The starting design was a 65-residue, three-helix minibinder directed at ZnuC, the ATP-binding protein of a bacterial zinc importer.

Target sequence: MSVKKHENAGSGCSGACCLKVADLSVSLGEQTILEHVSFHLHCGEITALIGPNGAGKSTLFRTILGQLPHAGTIDFQQAGGRRTRPLIGYVPQSPSFDRGDPVSVLDLFVSAIDAWPVFLPAPKKVRARVAACLERVHAESLIDKRIGSLSGGELQRVLLAMALEPVPHILILDEPLSGVDIEGEKQLLDMLDEVRRSYDLSILLSTHDFATLEEYADKVILLQSGVLKAGTPAEVLSSPEFQEVFHLSLGRGRG

Starting design: SEERRRARQREIRAAISRMWNLVFAGEAERVSLEEIIALLRDPDVDLELRQRGTNLFISVLVARR

Structure prediction before any mutation:
């Protein structure tokens, strides 16, 4: 069954599961980084945040995570209209681990999620819990691999599994495709599509890879301190704002 | 008591916030993963604090590379 979009002009997300960002402004010192940013994130949707380096994408993520003071509001509403504090999972942009660390995936999870010490053998029940977390992202086969031996895509799935425990309302991914080969990129995007549908969670991701946005994203937000354009991938990627920001306007748009 | 538990939660939240400030300042190497784990194992941690701590753990892990 396809996810229904809410396209209510003027009212937005009445009664629906939604993160509402209204008139958000953020300064670091005397430098204004974000100016009057407004948008909605709906549960079950993938929203891509695009913009040049320095546009404020990481600042926006950190502000939503509650790490930076801000003007304006960030409010979360569950289905049925009840306002609550959202659970937010976050995966930062990760470099590749270019040296083998002896720490296994299992050890990493045990240290982060459960009370079991890293240096003791994990009992079968703890291992089963970790395997269940990894199964959410089709990574259960990685449980005994060393972190340093993982491909970029495998590492991203492991980090994602950690961010999904407990299952959040909103998952924020900072440049999740960076450092991932083409095959791993497709696998990651397919898995994100499964996860958002399975858990009805909202995904907000940043990317500089525009080629696949129309395939996976429900909405795109073009950021450069403020929101320059928002809409479907087709609407944003064909817009004059997009062409100007990424310096593609030397020729005519291709329509 | 409930008041003691809420006070402990405030302490944990403050500790997590201080660690985030170090990460934000580019000083993630000063944040111990073991200290984050110790905070996450505290019996007074609720779901929100656990997720904040897990996000911090992931961020420190990534930043140490």
């Amino acid at each position: 069954m396809s996810v229904k979009k809410h396209e209510n002009a003027g009212s937005g997300c009445s009664g629906a599961c939604c993160l509402k960002v209204a008139d958000l402004s953020v300064s670091l010192g005397e430098q204004t980084i974000l100016e009057h940013v407004s948008f909605h994130l709906h549960c079950g949707e993938i929203t891509a945040l695009i913009g040049p380096n320095g546009a404020g994408k990481s600042t926006l993520f950190r502000t939503i995570l509650g790490q930076l003071p801000h003007a304006g509001t960030i409010d979360f509403q569950q289905a049925g209209g009840r306002r609550t504090r959202p659970l937010i999972g976050y995966v930062p942009q990760s470099p590749s681990f270019d040296r083998g660390d002896p720490v296994s995936v299992l050890d990493l999870f045990v240290s982060a999620i459960d009370a079991w010490p890293v240096f003791l053998p994990a009992p079968k029940k703890v291992r089963a819990r970790v395997a269940a977390c990894l199964e959410r992202v089709h990574a259960e086969s990685l449980i005994d691999k060393r972190i340093g031996s993982l491909s970029g895509g495998e590492l991203q799935r492991v980090l994602l599994a950690m961010a999904l425990e407990p299952v959040p309302h909103i998952l924020i991914l900072d440049e999740p495709l960076s450092g991932v080969d083409i095959e791993g990129e497709k696998q990651l995007l397919d898995m994100l599509d499964e996860v958002r549908r399975s858990y009805d969670l909202s995904i907000l991701l940043s990317t500089h890879d525009f080629a696949t946005l129309e395939e996976y994203a429900d909405k795109v937000i073009l950021l450069q301190s403020g929101v320059l354009k928002a809409g479907t991938p087709a609407e944003v990627l064909s817009s004059p704002e997009f062409q100007e920001v990424f310096h593609l306007s030397l020729g005519r748009g291709r329509g | 008591s409930e008041e003691r538990r809420r006070a402990r939660q405030r302490e944990i939240r403050a500790a997590i916030s201080r660690m985030w400030n170090l990460v934000f300042a580019g000083e993630a190497e000063r944040v111990s993963l073991e200290e984050i784990i110790a905070l996450l194992r505290d019996p007074d941690v609720d779901l929100e604090l656990r997720q904040r701590g897990t996000n911090l753990f992931i961020s420190v892990l990534v930043a140490r590379r």

Helix 3 made most of the contacts. Its N55 hydrogen-bonded to the backbone of a target strand at I88 and Y90, while its F57, I58 and L61 lay against a nonpolar surface formed by target L108, A112, P92, M162 and A163. Helix 1 reached target R62, Q67 and Y90, and helix 2 rested near target S111 and A115. Every structure and outcome here reflects a prediction model's view of the interface, not a laboratory result. Each step made one substitution in the template, meaning the best design up to that point.

Relative to the starting template, N55→M made a far poorer predicted binder. The asparagine had paired with the backbone of target I88 and Y90, whereas the variant could not be placed reliably. An amide can both donate and accept hydrogen bonds, so methionine probably left that strand without suitable partners.

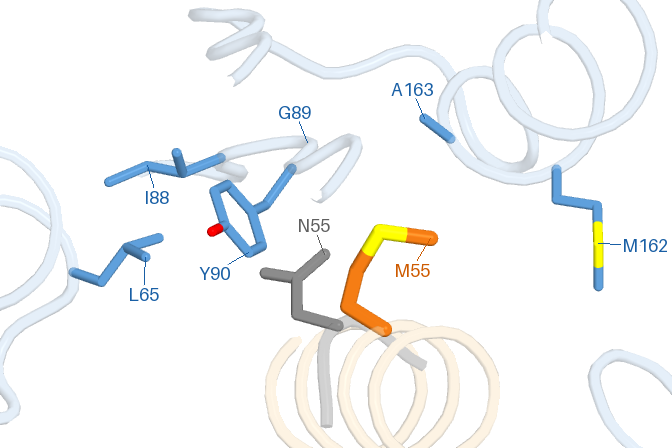
N55→M is shown near target I88, G89 and Y90, with the old side chain gray, the new one orange and target residues blue. Only one of the repeated predictions is pictured each time, with dashes for its possible hydrogen bonds; the discussion ignores those that don't recur across predictions.

In the model, F57→W rendered the binder less sticky toward the target. The phenylalanine on helix 3 had nestled against target L108, A112 and M162. No dependable pose emerged with tryptophan, whose larger ring may not have fitted between those helical residues.

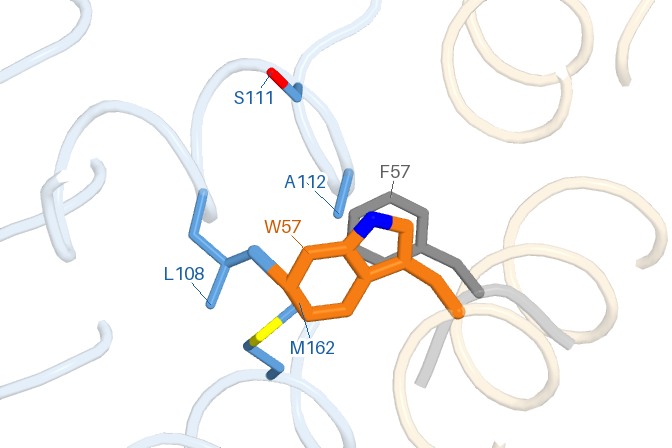
F57→W is shown beside target L108, S111, A112 and M162.

For I58→L, the computed call was much worse. Binder I58 had touched target P92, M162 and A163, and the variant's placement was uncertain. Leucine is the same size and similarly greasy but branches one carbon farther out, which suggested that shape mattered here.

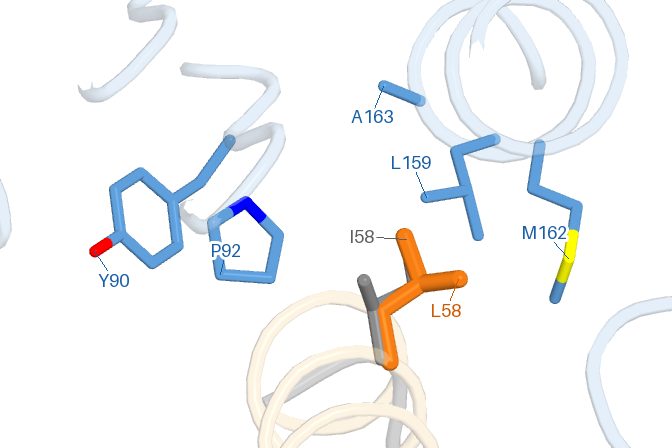
I58→L is shown with target P92, M162 and A163.

Against the target, the I58→E variant was predicted to perform far worse than the template. It gave no trustworthy contacts to compare, but a carboxylate in isoleucine's nonpolar site would probably have shed water with little compensation.

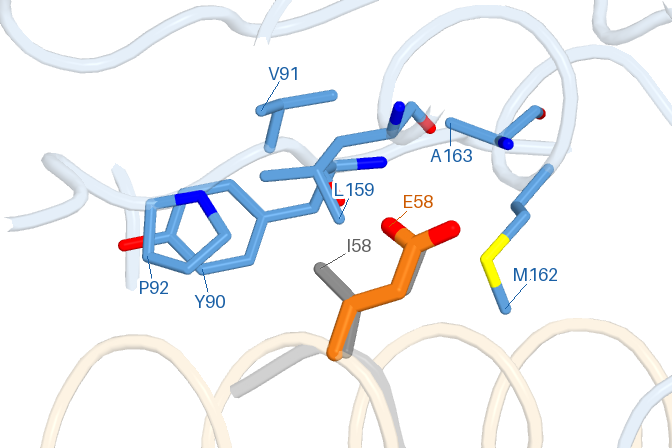
I58→E, laid onto the earlier design's pose, is shown near target P92, M162 and A163.

Compared with the template, S59→N gave a poorer predicted binder. This helix 3 serine had only grazed target Y90 and P92, yet the variant had no convincing pose. Such light contacts did not explain the loss.

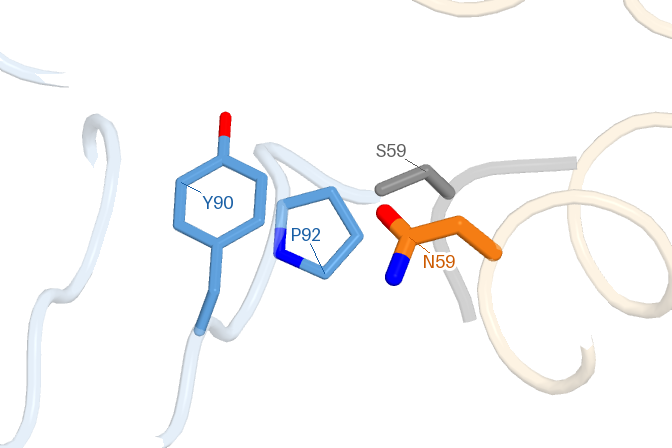
S59→N is shown next to target Y90 and P92.

The next step, I58→M, weakened the modelled binding. The penalty was smaller than with leucine or glutamate, although the pose was again unresolved. Flexible, nonpolar methionine may have partly imitated isoleucine's fit against target P92, M162 and A163.

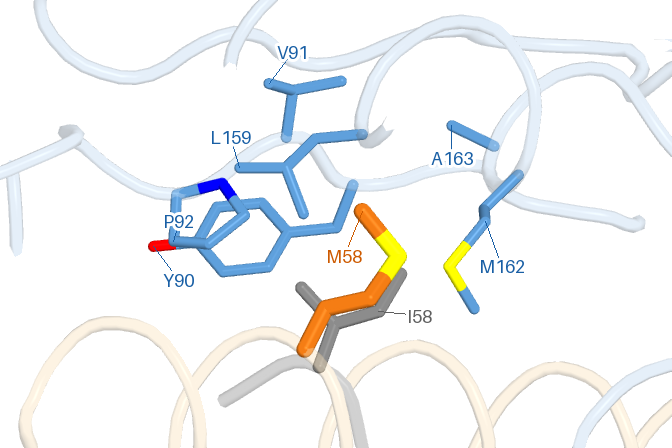
I58→M is shown among target P92, L159, M162 and A163.

For I58→Y, the prediction came out far worse. Isoleucine's packing gave way to no reliable arrangement, perhaps because the rigid ring was too large. Taken together, the substitutions at binder position 58 pointed to a site selective for shape as well as hydrophobicity.

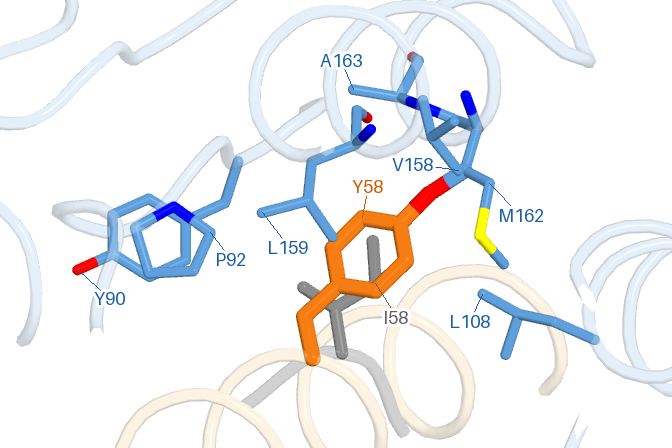
I58→Y is shown with target P92, L108, L159, M162 and A163.

The I37→T variant performed better than the template in the prediction. On helix 2, isoleucine had simply leaned on target S111, whereas threonine hydrogen-bonded to that residue's backbone. Threonine retains the branched shape and adds a hydroxyl, which plausibly suited an accessible stretch of backbone. This variant became the template.

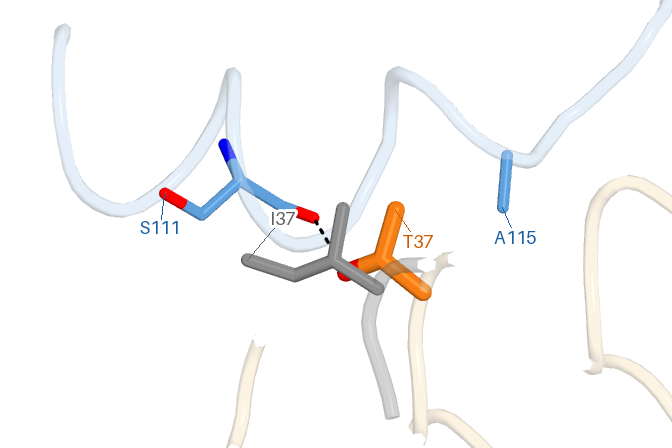
I37→T is shown beside target S111 and A115.

Relative to that template, F57→P made a much poorer predicted binder. The ring had covered target L108, S111, A112 and M162, and without it the model found no secure placement. Proline also lacks the backbone NH that a helix uses, so it may have distorted helix 3 as well as removing packing.

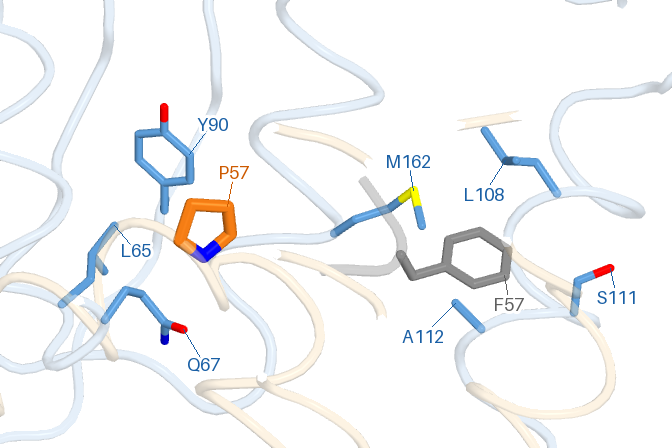
F57→P, laid onto the earlier design's pose, is shown with target L108, S111, A112 and M162.

As modelled, R65→S rendered the binder far stickier. In the template, this terminal arginine had touched target F97, made a backbone hydrogen bond to target R99 and formed a salt bridge with target D101. Serine kept only the F97 contact, so the contacts did not account for the gain. Salt bridges at a mobile, wet chain end often contribute little, which may be why this one was dispensable. S65 joined T37 in the template.

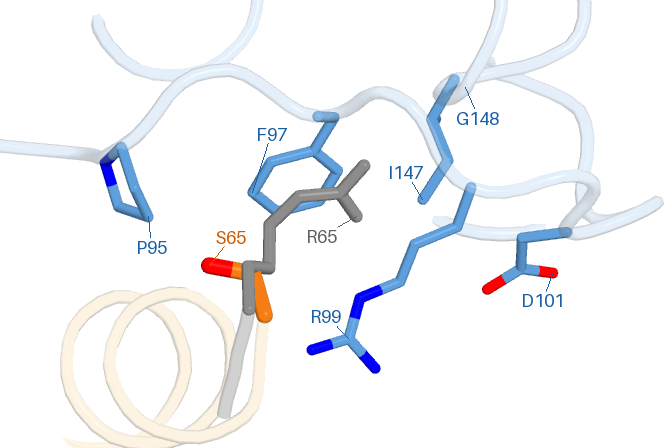
R65→S is shown near target F97, R99 and D101.

For N55→L, the computed verdict was far worse. Asparagine's hydrogen bonds to target I88 and Y90 were beyond leucine's chemistry, and no credible pose was found. Leucine is close to asparagine in size, so this step and the methionine step both implicated the missing amide.

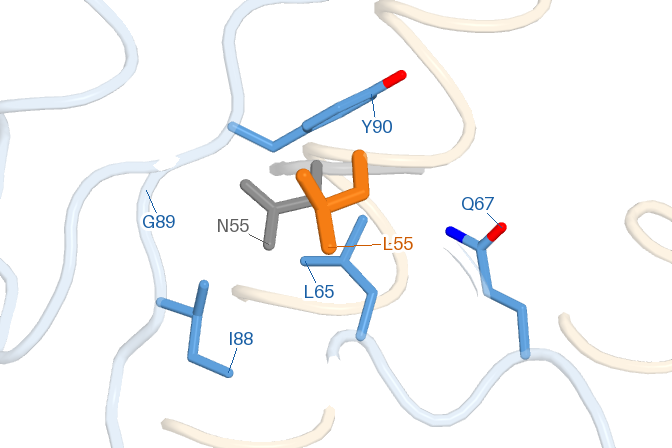
N55→L is shown against target I88, G89 and Y90.

The E48→P variant was predicted to perform worse than the template. Near the start of helix 3, glutamate had formed a salt bridge with target R85. Proline touched target R85 and L87 but carried no charge. The lost pairing, a disturbed helix or both could have been responsible.

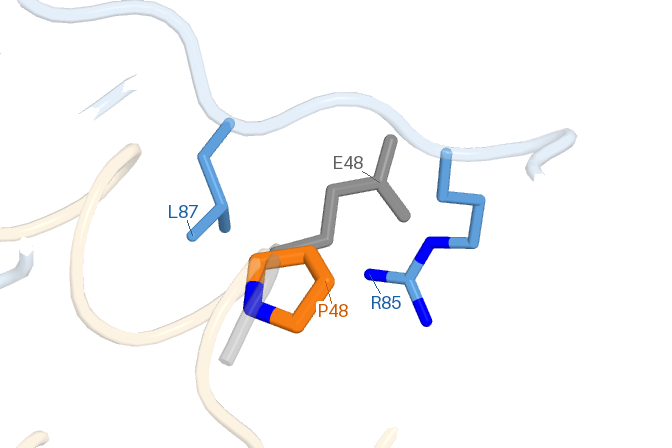
E48→P is shown beside target R85 and L87.

Set against the template, W20→M made a better predicted binder. Tryptophan on helix 1 had lain against target Q67 and Y90, and methionine retained only Q67. Elsewhere, binder S17 gained hydrogen bonds to target Q67 and binder R13 met target R85, while binder Q51 lost its contact with target L87 and its hydrogen bonds to the I88 and P166 backbone. The slimmer side chain may have let helix 1 settle more favorably. M20 was carried forward.

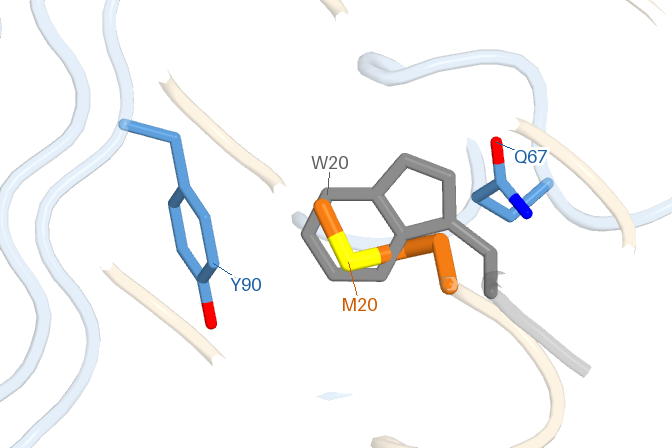
W20→M is shown with target Q67 and Y90.

F24→P left the binder less sticky in the model. The helix 1 phenylalanine had spanned target R62, Q67 and Y90, but proline reached only R62. The new contacts of binder R13 and S17 disappeared, although binder Q51 regained target L87 and P166, and binder T54 hydrogen-bonded to the backbone of target A112. Proline probably both removed useful surface and shifted helix 1.

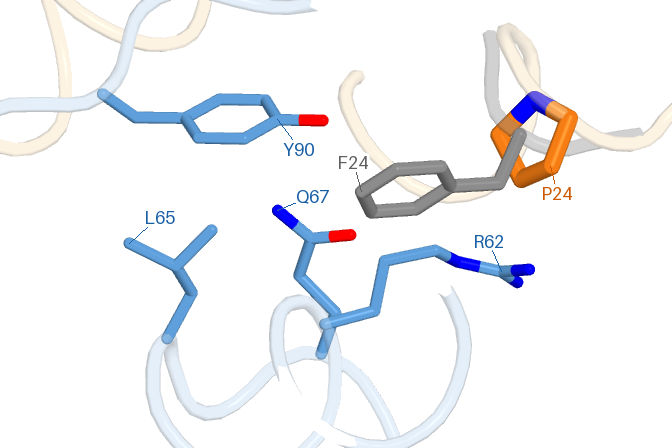
F24→P is shown near target R62, Q67 and Y90.

For S65→T, the computed call was no real difference. In this template, serine only brushed target P95 and S96, whereas threonine rested on target F97 and R99. The chain end appeared to accept either small polar residue, and S65 stayed.

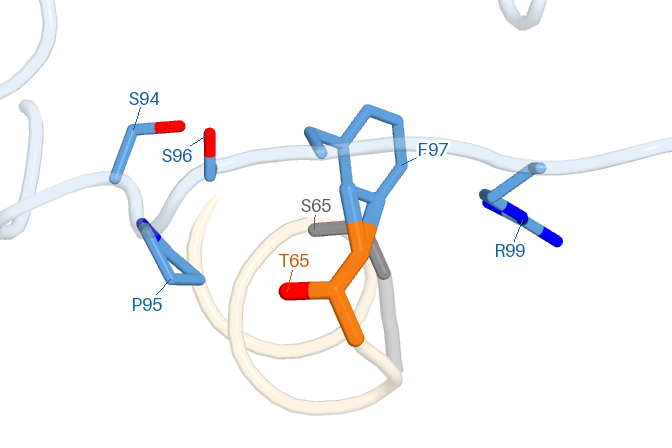
S65→T is shown alongside target P95, S96, F97 and R99.

The R13→E variant was predicted to perform on par with the template. On helix 1, it replaced a like-charge approach to target R85 with a salt bridge. Binder E48 also paired with R85 and binder R41 touched target P117, while binder R52 lost its hydrogen bond to the backbone of target L65. These changes may have offset one another, or water may have muted the charges. R13 was retained.

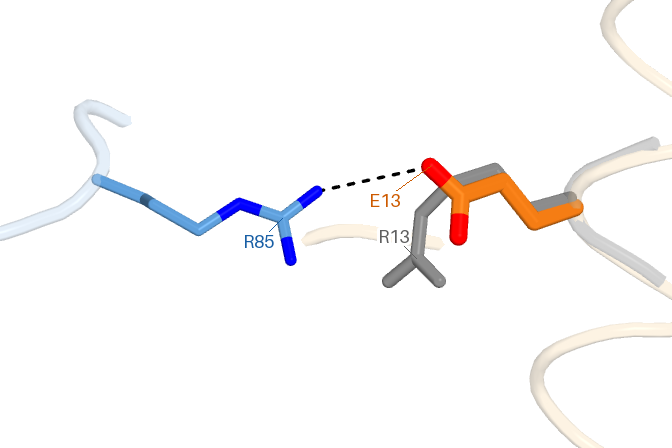
R13→E is shown beside target R85.

The best design overall was I37→T/R65→S/W20→M, which had a confidently modelled interface and was predicted to bind far better than the start.

Final design: SEERRRARQREIRAAISRMMNLVFAGEAERVSLEEITALLRDPDVDLELRQRGTNLFISVLVARS

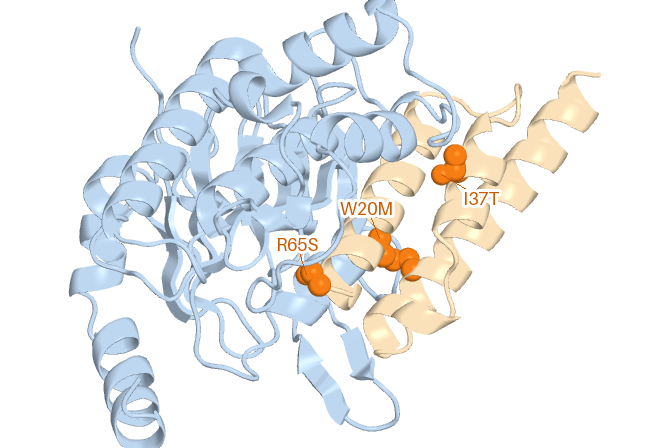
The final complex is shown with the target pale blue, the binder pale orange and the side chains that differ from the start as orange spheres.

The predictions favored a binder anchored by helix 3, with an amide at 55 for the backbone of target I88 and Y90, phenylalanine at 57 against target L108, A112 and M162, and isoleucine at 58 against target P92, M162 and A163. Around that core, they preferred the binder to carry serine at 59, glutamate at 48 and phenylalanine at 24, along with methionine over tryptophan at 20, threonine over isoleucine at 37 and a small polar residue over arginine at 65. Either charge served at 13. They argued against nonpolar replacements at 55, extra bulk at 57 or 59, altered shape or charge at 58, and proline at helical positions 24, 48 and 57.